A phenylalanine near the C-terminus of the target, a VanZ family protein from Clostridium, projects from a helix into a cluster of mostly nonpolar side chains on the starting binder, a nanobody of 124 residues. All structures here are computed rather than measured, as is every verdict on whether a change helps binding, harms it or leaves it alone.

Target sequence: MTKERRNFYIKWLLAIVWMVVIFKFSNDPATVSDAKSGTVITMFDSLGLNLNSLLGTLANFIVRKTAHFTEFLILYVFLYKALSESFPKKRVLIMALIFTFLYACSDEFHQTFIPGREGRFRDVLIDTSGGIAAFIYFYFSQPKKTLINLINSTFAEHK

Starting nanobody: QVQLVESGGGLVQPGGSLRLSCAASGFTSYNALEGWFRQDPGKEREFVAALHVMEDVTAYADSVKGRFTISRDNAKNTLYLQMNNPKPEDTAVYYCARRDLGLGGGPYPGPNYWGQGTQVTVSS

Predicted structure:
Amino acid sequence: MTKERRNFYIKWLLAIVWMVVIFKFSNDPATVSDAKSGTVITMFDSLGLNLNSLLGTLANFIVRKTAHFTEFLILYVFLYKALSESFPKKRVLIMALIFTFLYACSDEFHQTFIPGREGRFRDVLIDTSGGIAAFIYFYFSQPKKTLINLINSTFAEHK
Amino acid sequence: QVQLVESGGGLVQPGGSLRLSCAASGFTSYNALEGWFRQDPGKEREFVAALHVMEDVTAYADSVKGRFTISRDNAKNTLYLQMNNPKPEDTAVYYCARRDLGLGGGPYPGPNYWGQGTQVTVSS
């Protein structure tokens, strides 16, 4: 197996595994999901940051929405890197965002079948905002000057 | 299964023009650098020009700036070198080269794929 083909499979495997991880978290009933958020809040409290004191009654909600944002940010990153093996940056930026959005839609639909969980289009937008944050990062990454320096160091300065 | 094949070499008069082609087949990544090198017998290969396959970025050796133009037709997976106003010192075997890029920004040890070369002779 060539190094190029191995990298292609590894990057797609990471994306697929992460989609499974997101599905597993979304499959948790509300009580399990609330317990996981409570654990995060307790961990910050043990470090001296009392999230209930800082955020009031919204601490659980904020922890959950931050987790969803982060999950879909990471999904976008994995999709971007996998798609970059086959497509130009401009197309990859858009494709990864579309795939992230569609997966967020499917994830919110899946949650309508889970006890105590709801699927809302607003939550799709929050999830997709994680993808948008990653989109912005990659849009500005590797400016032309950096690529010119890469060409010079790889080709012009090496024989 | 991956392959770079040069064509378009030959004899050209000073002040004329010649276009070299490099057909790339079997490559699945567009995150790559492609370029041209040239070599006289008994000498080291000399960089001529390179580009990024997908991004609009090019670089040229000082000896060819303004005379040679590198381009790529991504629909045909073919790299071109347009040689305008060639000089006798441009006589060499021209090689197509490619470097697949990873997730990092380098440094890379140089091209990892090479073509077989095509002779360009500029008459004196």

Numbering runs sequentially along each chain and follows no antibody scheme. The target's phenylalanine is Phe155, and around it the binder gathers Leu33 from CDR1, Ala50 from CDR2, Arg99 and Pro111 from CDR3, and Phe37 and Phe47 from the framework. The CDR2 loop also reaches the target's Pro88, Lys89 and the helical face from Lys144 to Ile151, while CDR1 meets its Glu4. This design serves as the current lead until a variant surpasses it.

The first round changes binder Asp100 to Asn and Asn112 to Met. Asp100 lies near the like-charged target Glu4, and Asn112 has no steady partner. The pair is computed to be unfavorable. Removing a repulsion might be expected to help, but the variant cannot be placed reliably on the target, so no contacts are available to explain the loss.

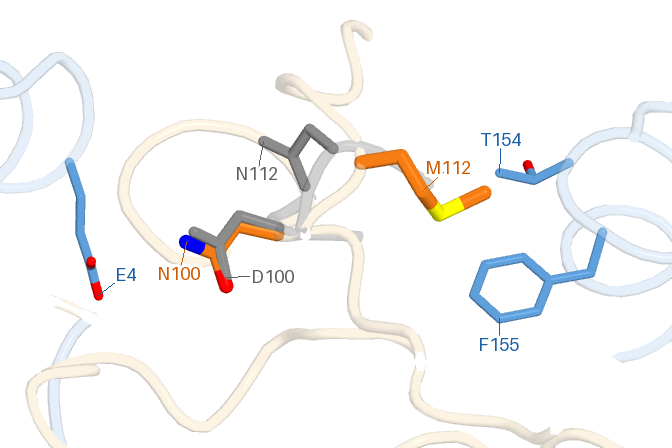
Asn112 to Met and Asp100 to Asn, overlaid on the earlier pose, with old side chains gray, new ones orange and target Glu4, Thr154 and Phe155 blue. Dashes in these pictures mark polar contacts in a single prediction; the description keeps to bonds found in a majority of the models.

Next come Asp56 to Gln in CDR2 and Gly110 to Thr in CDR3. Asp56 holds target Lys144 through a salt bridge and a backbone hydrogen bond, while Gly110 grazes target Thr154 and His158. The computed effect is unfavorable, and the pose becomes uncertain. Neutral glutamine cannot keep the salt bridge, which may account for part of the cost.

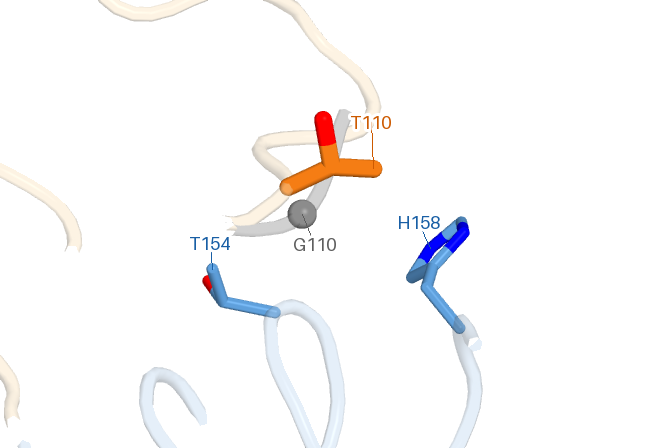
Gly110 to Thr, overlaid on the earlier pose beside target Thr154 and His158.

Round three changes Glu34 to Tyr and Val57 to Lys. Glu34 only brushes target Phe155, whereas Val57 rests against target Lys144, Leu147, Ile148 and Ile151. This variant is computed to be strongly unfavorable, and no dependable pose emerges. A positive charge probably sits poorly on a greasy helical face already bordered by lysine.

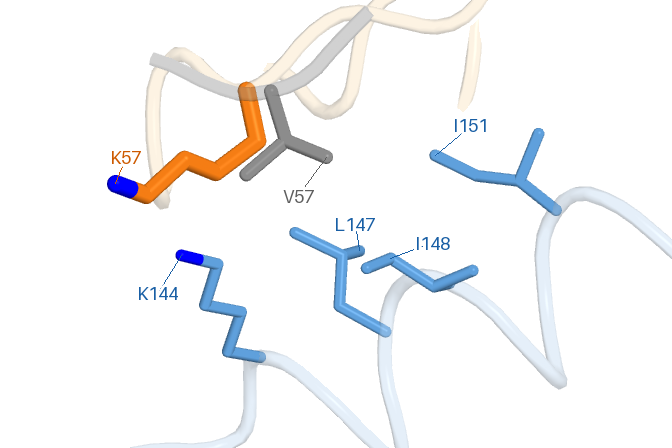
Val57 to Lys, with target Lys144, Leu147, Ile148 and Ile151.

The fourth round combines Leu33 to Ile, Leu51 to Trp and Gly110 to Tyr. Leu33 lies against target Leu150, Ile151, Thr154 and Phe155, while the other two make glancing contact with that helix. Together they are predicted to be very unfavorable. With no trustworthy pose, crowding by the two added aromatic side chains remains a conjecture.

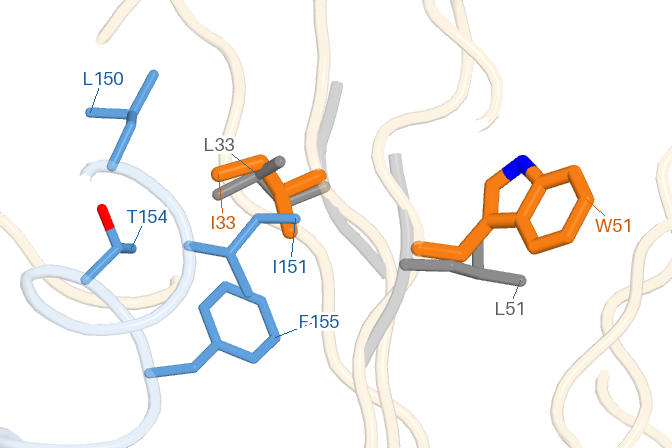
Leu33 to Ile and Leu51 to Trp, facing target Leu150, Ile151, Thr154 and Phe155.

Met54 to Trp and Gly110 to His follow. Met54, in CDR2, leans on target Pro88, and Gly110 skims target Thr154 and His158. The calculation finds the pair unfavorable and leaves the binder's position unsettled. The indole may be too bulky, or CDR3 may need the backbone freedom of glycine.

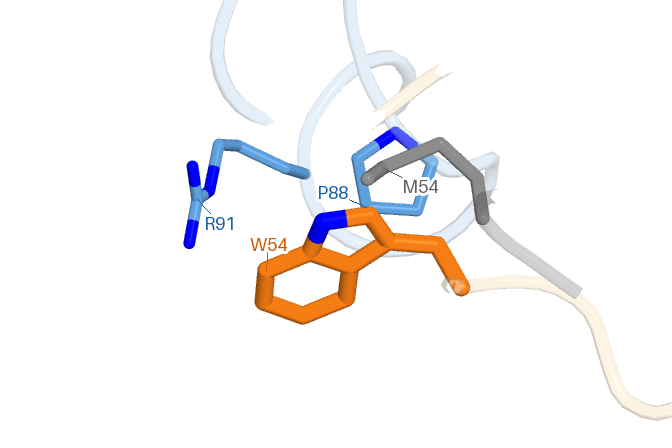
Met54 to Trp, near target Pro88 and Arg91.

Round six changes Thr28 to Arg, Arg98 to Phe and Arg99 to Asp. Thr28 shares a backbone hydrogen bond with target Glu4, Arg98 just reaches target Phe155, and Arg99 presses on that ring and on Thr154. The set is computed to be unfavorable and yields no clear pose. Trading two positive charges in CDR3 for one negative charge may be costly so near the target's glutamate.

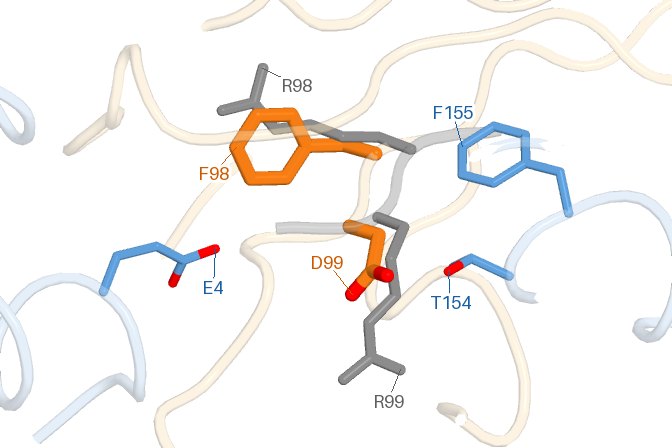
Arg99 to Asp and Arg98 to Phe, with target Glu4, Thr154 and Phe155.

In round seven the changes are Val57 to Ile, Arg98 to Leu and Pro109 to Ser. Val57 covers the target patch around Leu147, while Arg98 and Pro109 lightly touch target Phe155 and His158, respectively. The prediction is unfavorable. Isoleucine adds only one carbon, but without a reliable pose its effect cannot be told from a disturbance of CDR3.

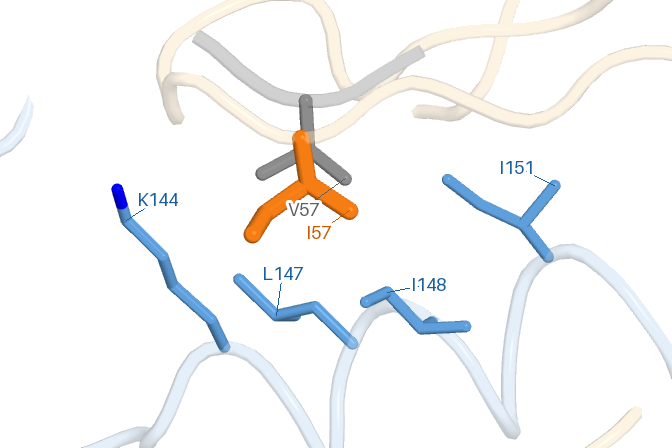
Val57 to Ile, against target Lys144, Leu147, Ile148 and Ile151.

The eighth round brings Met54 to Phe, Arg99 to Pro and Asp100 to Asn. On the target, Met54 touches Pro88, Arg99 lies on Thr154 and Phe155, and Asp100 faces the like charge of Glu4. The combination is computed to be favorable and becomes the current lead, with all three changes carried forward.

The pose shifts. Phe54 spreads across target Tyr80, Ser84, Pro88, Lys89 and Val92, a largely nonpolar niche that plausibly suits a flat ring. Pro99 keeps both of the arginine's partners, and Asn100 sheds the repulsion and settles against target Lys3. In CDR1, Phe27 gains target Arg5 and Phe8, and Tyr30 gains Glu85, although some contacts lapse, including the backbone hydrogen bond between binder Asp56 and target Lys144. No single change can be given the credit.

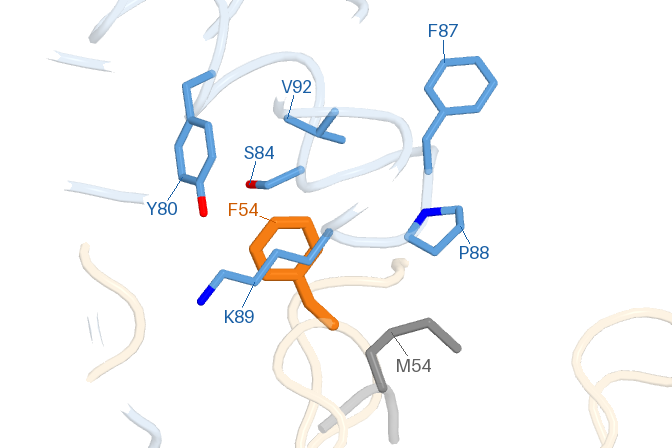
Met54 to Phe, among target Tyr80, Ser84, Phe87, Pro88, Lys89 and Val92.

Round nine changes Ala59 to Asn, Leu101 to Ile and Leu103 to Phe. Ala59 grazes target Ile151, Leu101 grazes target Lys3 and Asn7, and Leu103 nestles against target Asn7, Ile10 and Lys11. The computed result is strongly unfavorable, with no well-defined pose. The surface that accommodates leucine may not accept a larger, rigid ring.

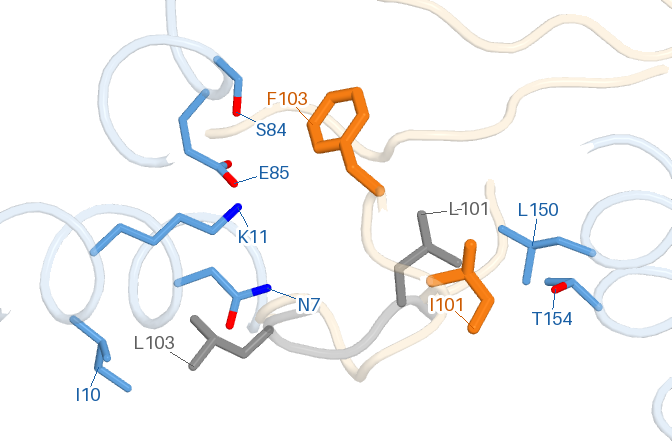
Leu103 to Phe and Leu101 to Ile, overlaid on the earlier pose near target Asn7, Ile10 and Lys11.

Tyr30 to Phe, Gly102 to Ile and Tyr108 to Trp make up round ten. Tyr30 lies along target residues Glu85 to Pro88 and bonds to Glu85 backbone to backbone. Gly102 has a backbone hydrogen bond with target Asn7, and Tyr108 rests on target Lys3. These changes are computed to be highly unfavorable. The pose is uncertain, but a branched residue in place of glycine could distort CDR3.

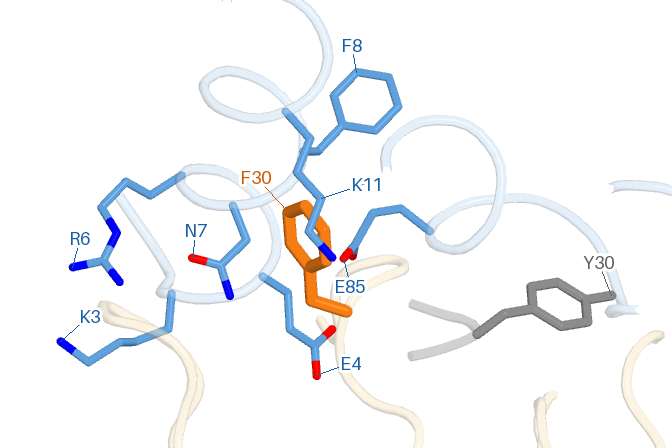
Tyr30 to Phe, overlaid on the earlier pose, with target residues including Glu4, Asn7 and Glu85.

Round eleven pairs Tyr30 to Ser with Tyr108 to Arg, replacing the rings that meet the target's Glu85 to Pro88 stretch and its Lys3. The model rates this as very unfavorable and cannot position the variant securely. Serine presumably gives up packing area, while arginine would bring a positive charge toward the lysine.

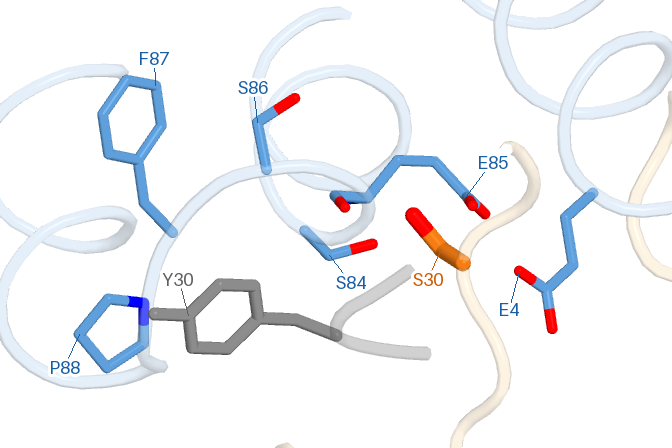
Tyr30 to Ser, overlaid on the earlier pose beside target Glu4 and Ser84 through Pro88.

The twelfth round changes Glu55 to Tyr and Asn112 to Met. Glu55 forms a salt bridge with target Lys89 and touches target Leu147, while Asn112 scarcely reaches target Thr154. The pair is computed to be strongly favorable, and both changes join the current lead.

Tyr55 lies against target Lys89, Gln142 and Leu147, Met112 against target Phe155 and His158, and binder Gly110 gains a backbone hydrogen bond to that histidine. Exposed salt bridges often contribute little because water competes for the charges, so the added packing may outweigh the lost ion pair. Met112 also appeared in the unfavorable first round, which suggests either that its value depends on its surroundings or that Tyr55 supplies much of the gain.

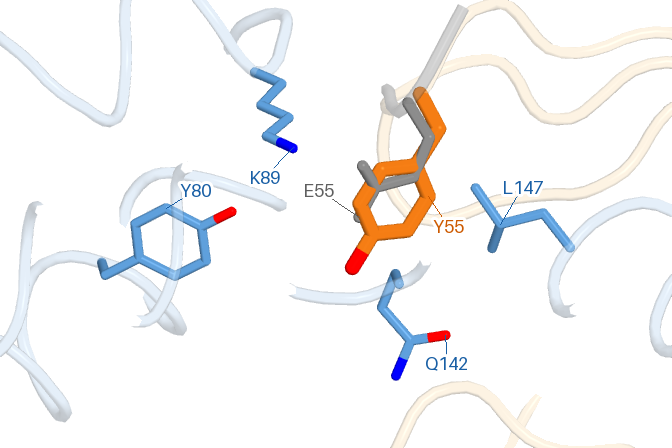
Glu55 to Tyr, with target Tyr80, Lys89, Gln142 and Leu147.

Round thirteen changes Ala32 to Gly, Tyr108 to Pro and Met112 to Asn. Ala32 is at the fringe of target Glu4, Tyr108 meets target Lys3, and Met112 covers target Phe155 and His158. A strongly unfavorable prediction follows, without a dependable pose. Loss of the methionine's packing is one possible cause, and altered loop geometry from proline or glycine is another.

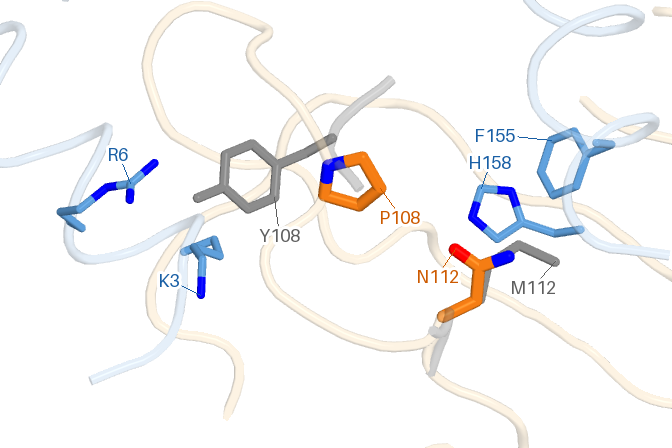
Met112 to Asn and Tyr108 to Pro, overlaid on the earlier pose with target Lys3, Arg6, Phe155 and His158.

Next are Phe27 to Gly and Leu103 to Asp. In the current lead Phe27 only brushes target Glu4, while Leu103 fits against target Asn7, Ile10 and Lys11, with a backbone hydrogen bond to the lysine. The pair is computed to be highly unfavorable. Asp103 turns to target Lys3 and forms a salt bridge with Arg6, and binder Asn100 loses its contact with Lys3. The ion pair apparently fails to replace the leucine's fit, though Gly27 may also loosen CDR1.

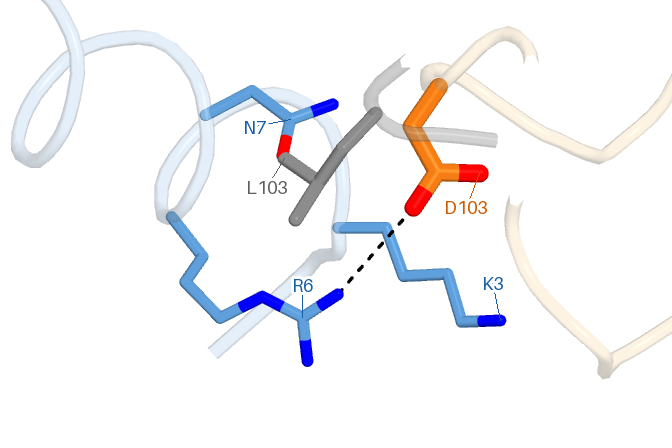
Leu103 to Asp, with the old binder overlaid on the new pose near target Lys3, Arg6 and Asn7.

Round fifteen changes Pro99 to Arg and Tyr108 to Gln. The proline sits on target Thr154 and Phe155, the tyrosine on target Lys3. The computed outcome is strongly unfavorable. Arg99 retains only Thr154, Gln108 hardly reaches Lys3, and the bond from binder Gly110 to target His158 is among the other losses. New hydrogen bonds from binder Thr28 and Asn100 to target Glu4 seem not to repay the missing packing.

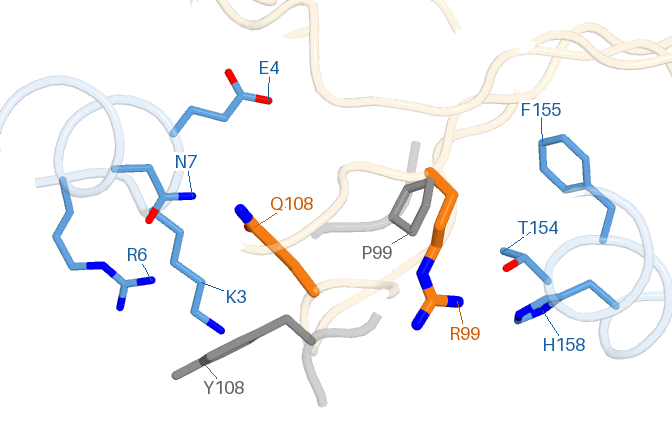
Pro99 to Arg and Tyr108 to Gln, with target residues including Lys3, Glu4, Thr154 and Phe155.

Ser29 to Arg and Arg98 to Asn are tested in round sixteen. Ser29 touches target Glu4 and hydrogen-bonds to target Glu85, and Arg98 now forms a salt bridge with Glu4. The two are predicted to be very unfavorable. Arg29 gains a salt bridge with Glu85 but approaches the positive target Lys11, while Asn98 has no steady partner. The exchange probably swaps a well-placed ion pair for one burdened by repulsion.

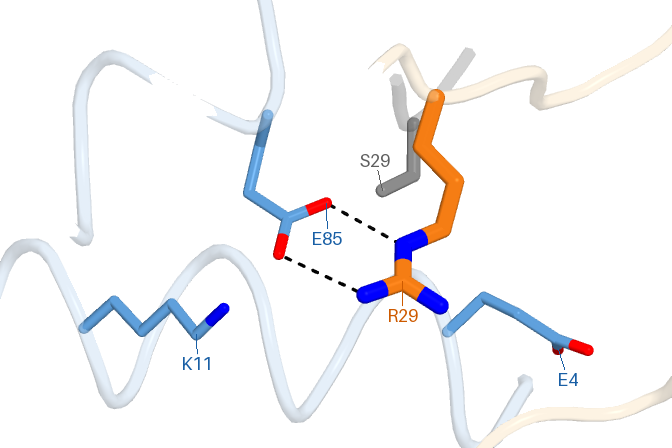
Ser29 to Arg, among target Glu4, Lys11 and Glu85.

Round seventeen changes Phe27 to Tyr and Asn31 to Thr. Phe27 grazes target Glu4, and Asn31 bonds backbone to backbone with target Ser84. This variant is computed to be unfavorable. Yet Tyr27 lies against target Glu4, Arg5 and Phe8, and Thr31 hydrogen-bonds to Ser84 and Glu85. These gains do not explain the result, which may instead reflect the loss of two main-chain pairings, one at binder position 31 and one between Phe54 and target Lys89.

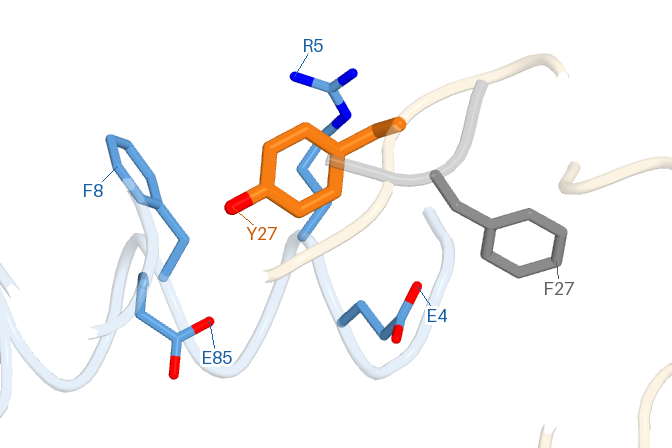
Phe27 to Tyr, with target Glu4, Arg5, Phe8 and Glu85.

Round eighteen combines Tyr30 to Arg with Leu103 to Ser. Tyr30 runs along target Glu85 to Pro88, and Leu103 meets target Asn7, Ile10 and Lys11. The calculation comes out unfavorable. Both positions keep their backbone hydrogen bonds, and CDR3 adds others to Asn7. However, Arg30 no longer packs against Glu85, Ser103 packs only against Asn7, and binder Phe54 loses target Phe87. The extra polar contacts appear insufficient to offset the reduced packing.

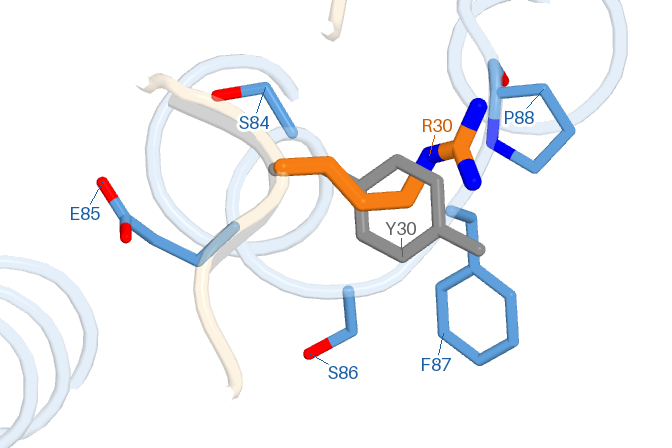
Tyr30 to Arg, along target Ser84, Glu85, Ser86, Phe87 and Pro88.

The best design overall is the lead from round twelve, predicted to be far more favorable than the start. It carries Met54 to Phe, Glu55 to Tyr, Arg99 to Pro, Asp100 to Asn and Asn112 to Met.

Final nanobody: QVQLVESGGGLVQPGGSLRLSCAASGFTSYNALEGWFRQDPGKEREFVAALHVFYDVTAYADSVKGRFTISRDNAKNTLYLQMNNPKPEDTAVYYCARPNLGLGGGPYPGPMYWGQGTQVTVSS

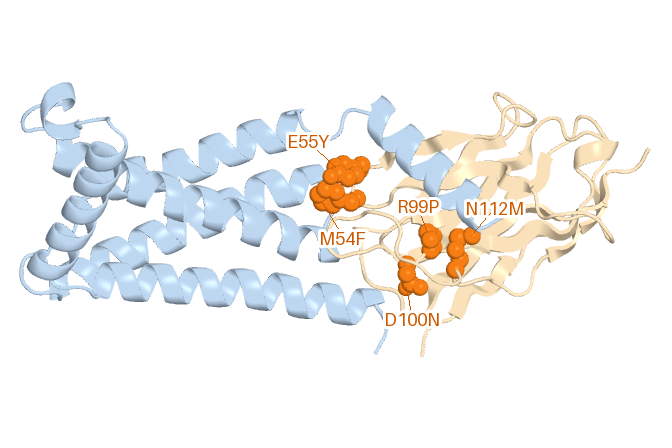
The whole final complex, with the target pale blue, the binder pale orange and the side chains that differ from the start as orange spheres.

The predictions favor a binder that surrounds target Phe155 with nonpolar side chains, here Leu33, Phe37, Phe47, Ala50, Pro99 and Met112. In CDR2 they favor a phenyl ring at position 54 for the niche around target Pro88, tyrosine at 55 to span target Lys89 and Leu147, and a compact valine at 57. Toward the target's N-terminal helix, the preferred binder offers aliphatic Leu103, aromatic Tyr108, neutral Asn100, and Arg98 to pair with target Glu4. Its Tyr30, Asn31 and Phe54 also pair backbone to backbone with the target between Ser84 and Lys89.

Because every round alters several residues, these preferences are inferences from combinations. With that caution, the predictions argue against a charge at binder position 57, a small polar residue or a ring at 103, arginine at 29 beside target Lys11, and replacement of Tyr30, Tyr108 or the glycines at 102 and 110. They generally favor keeping close packing and main-chain pairing over trading them for new salt bridges or side-chain hydrogen bonds.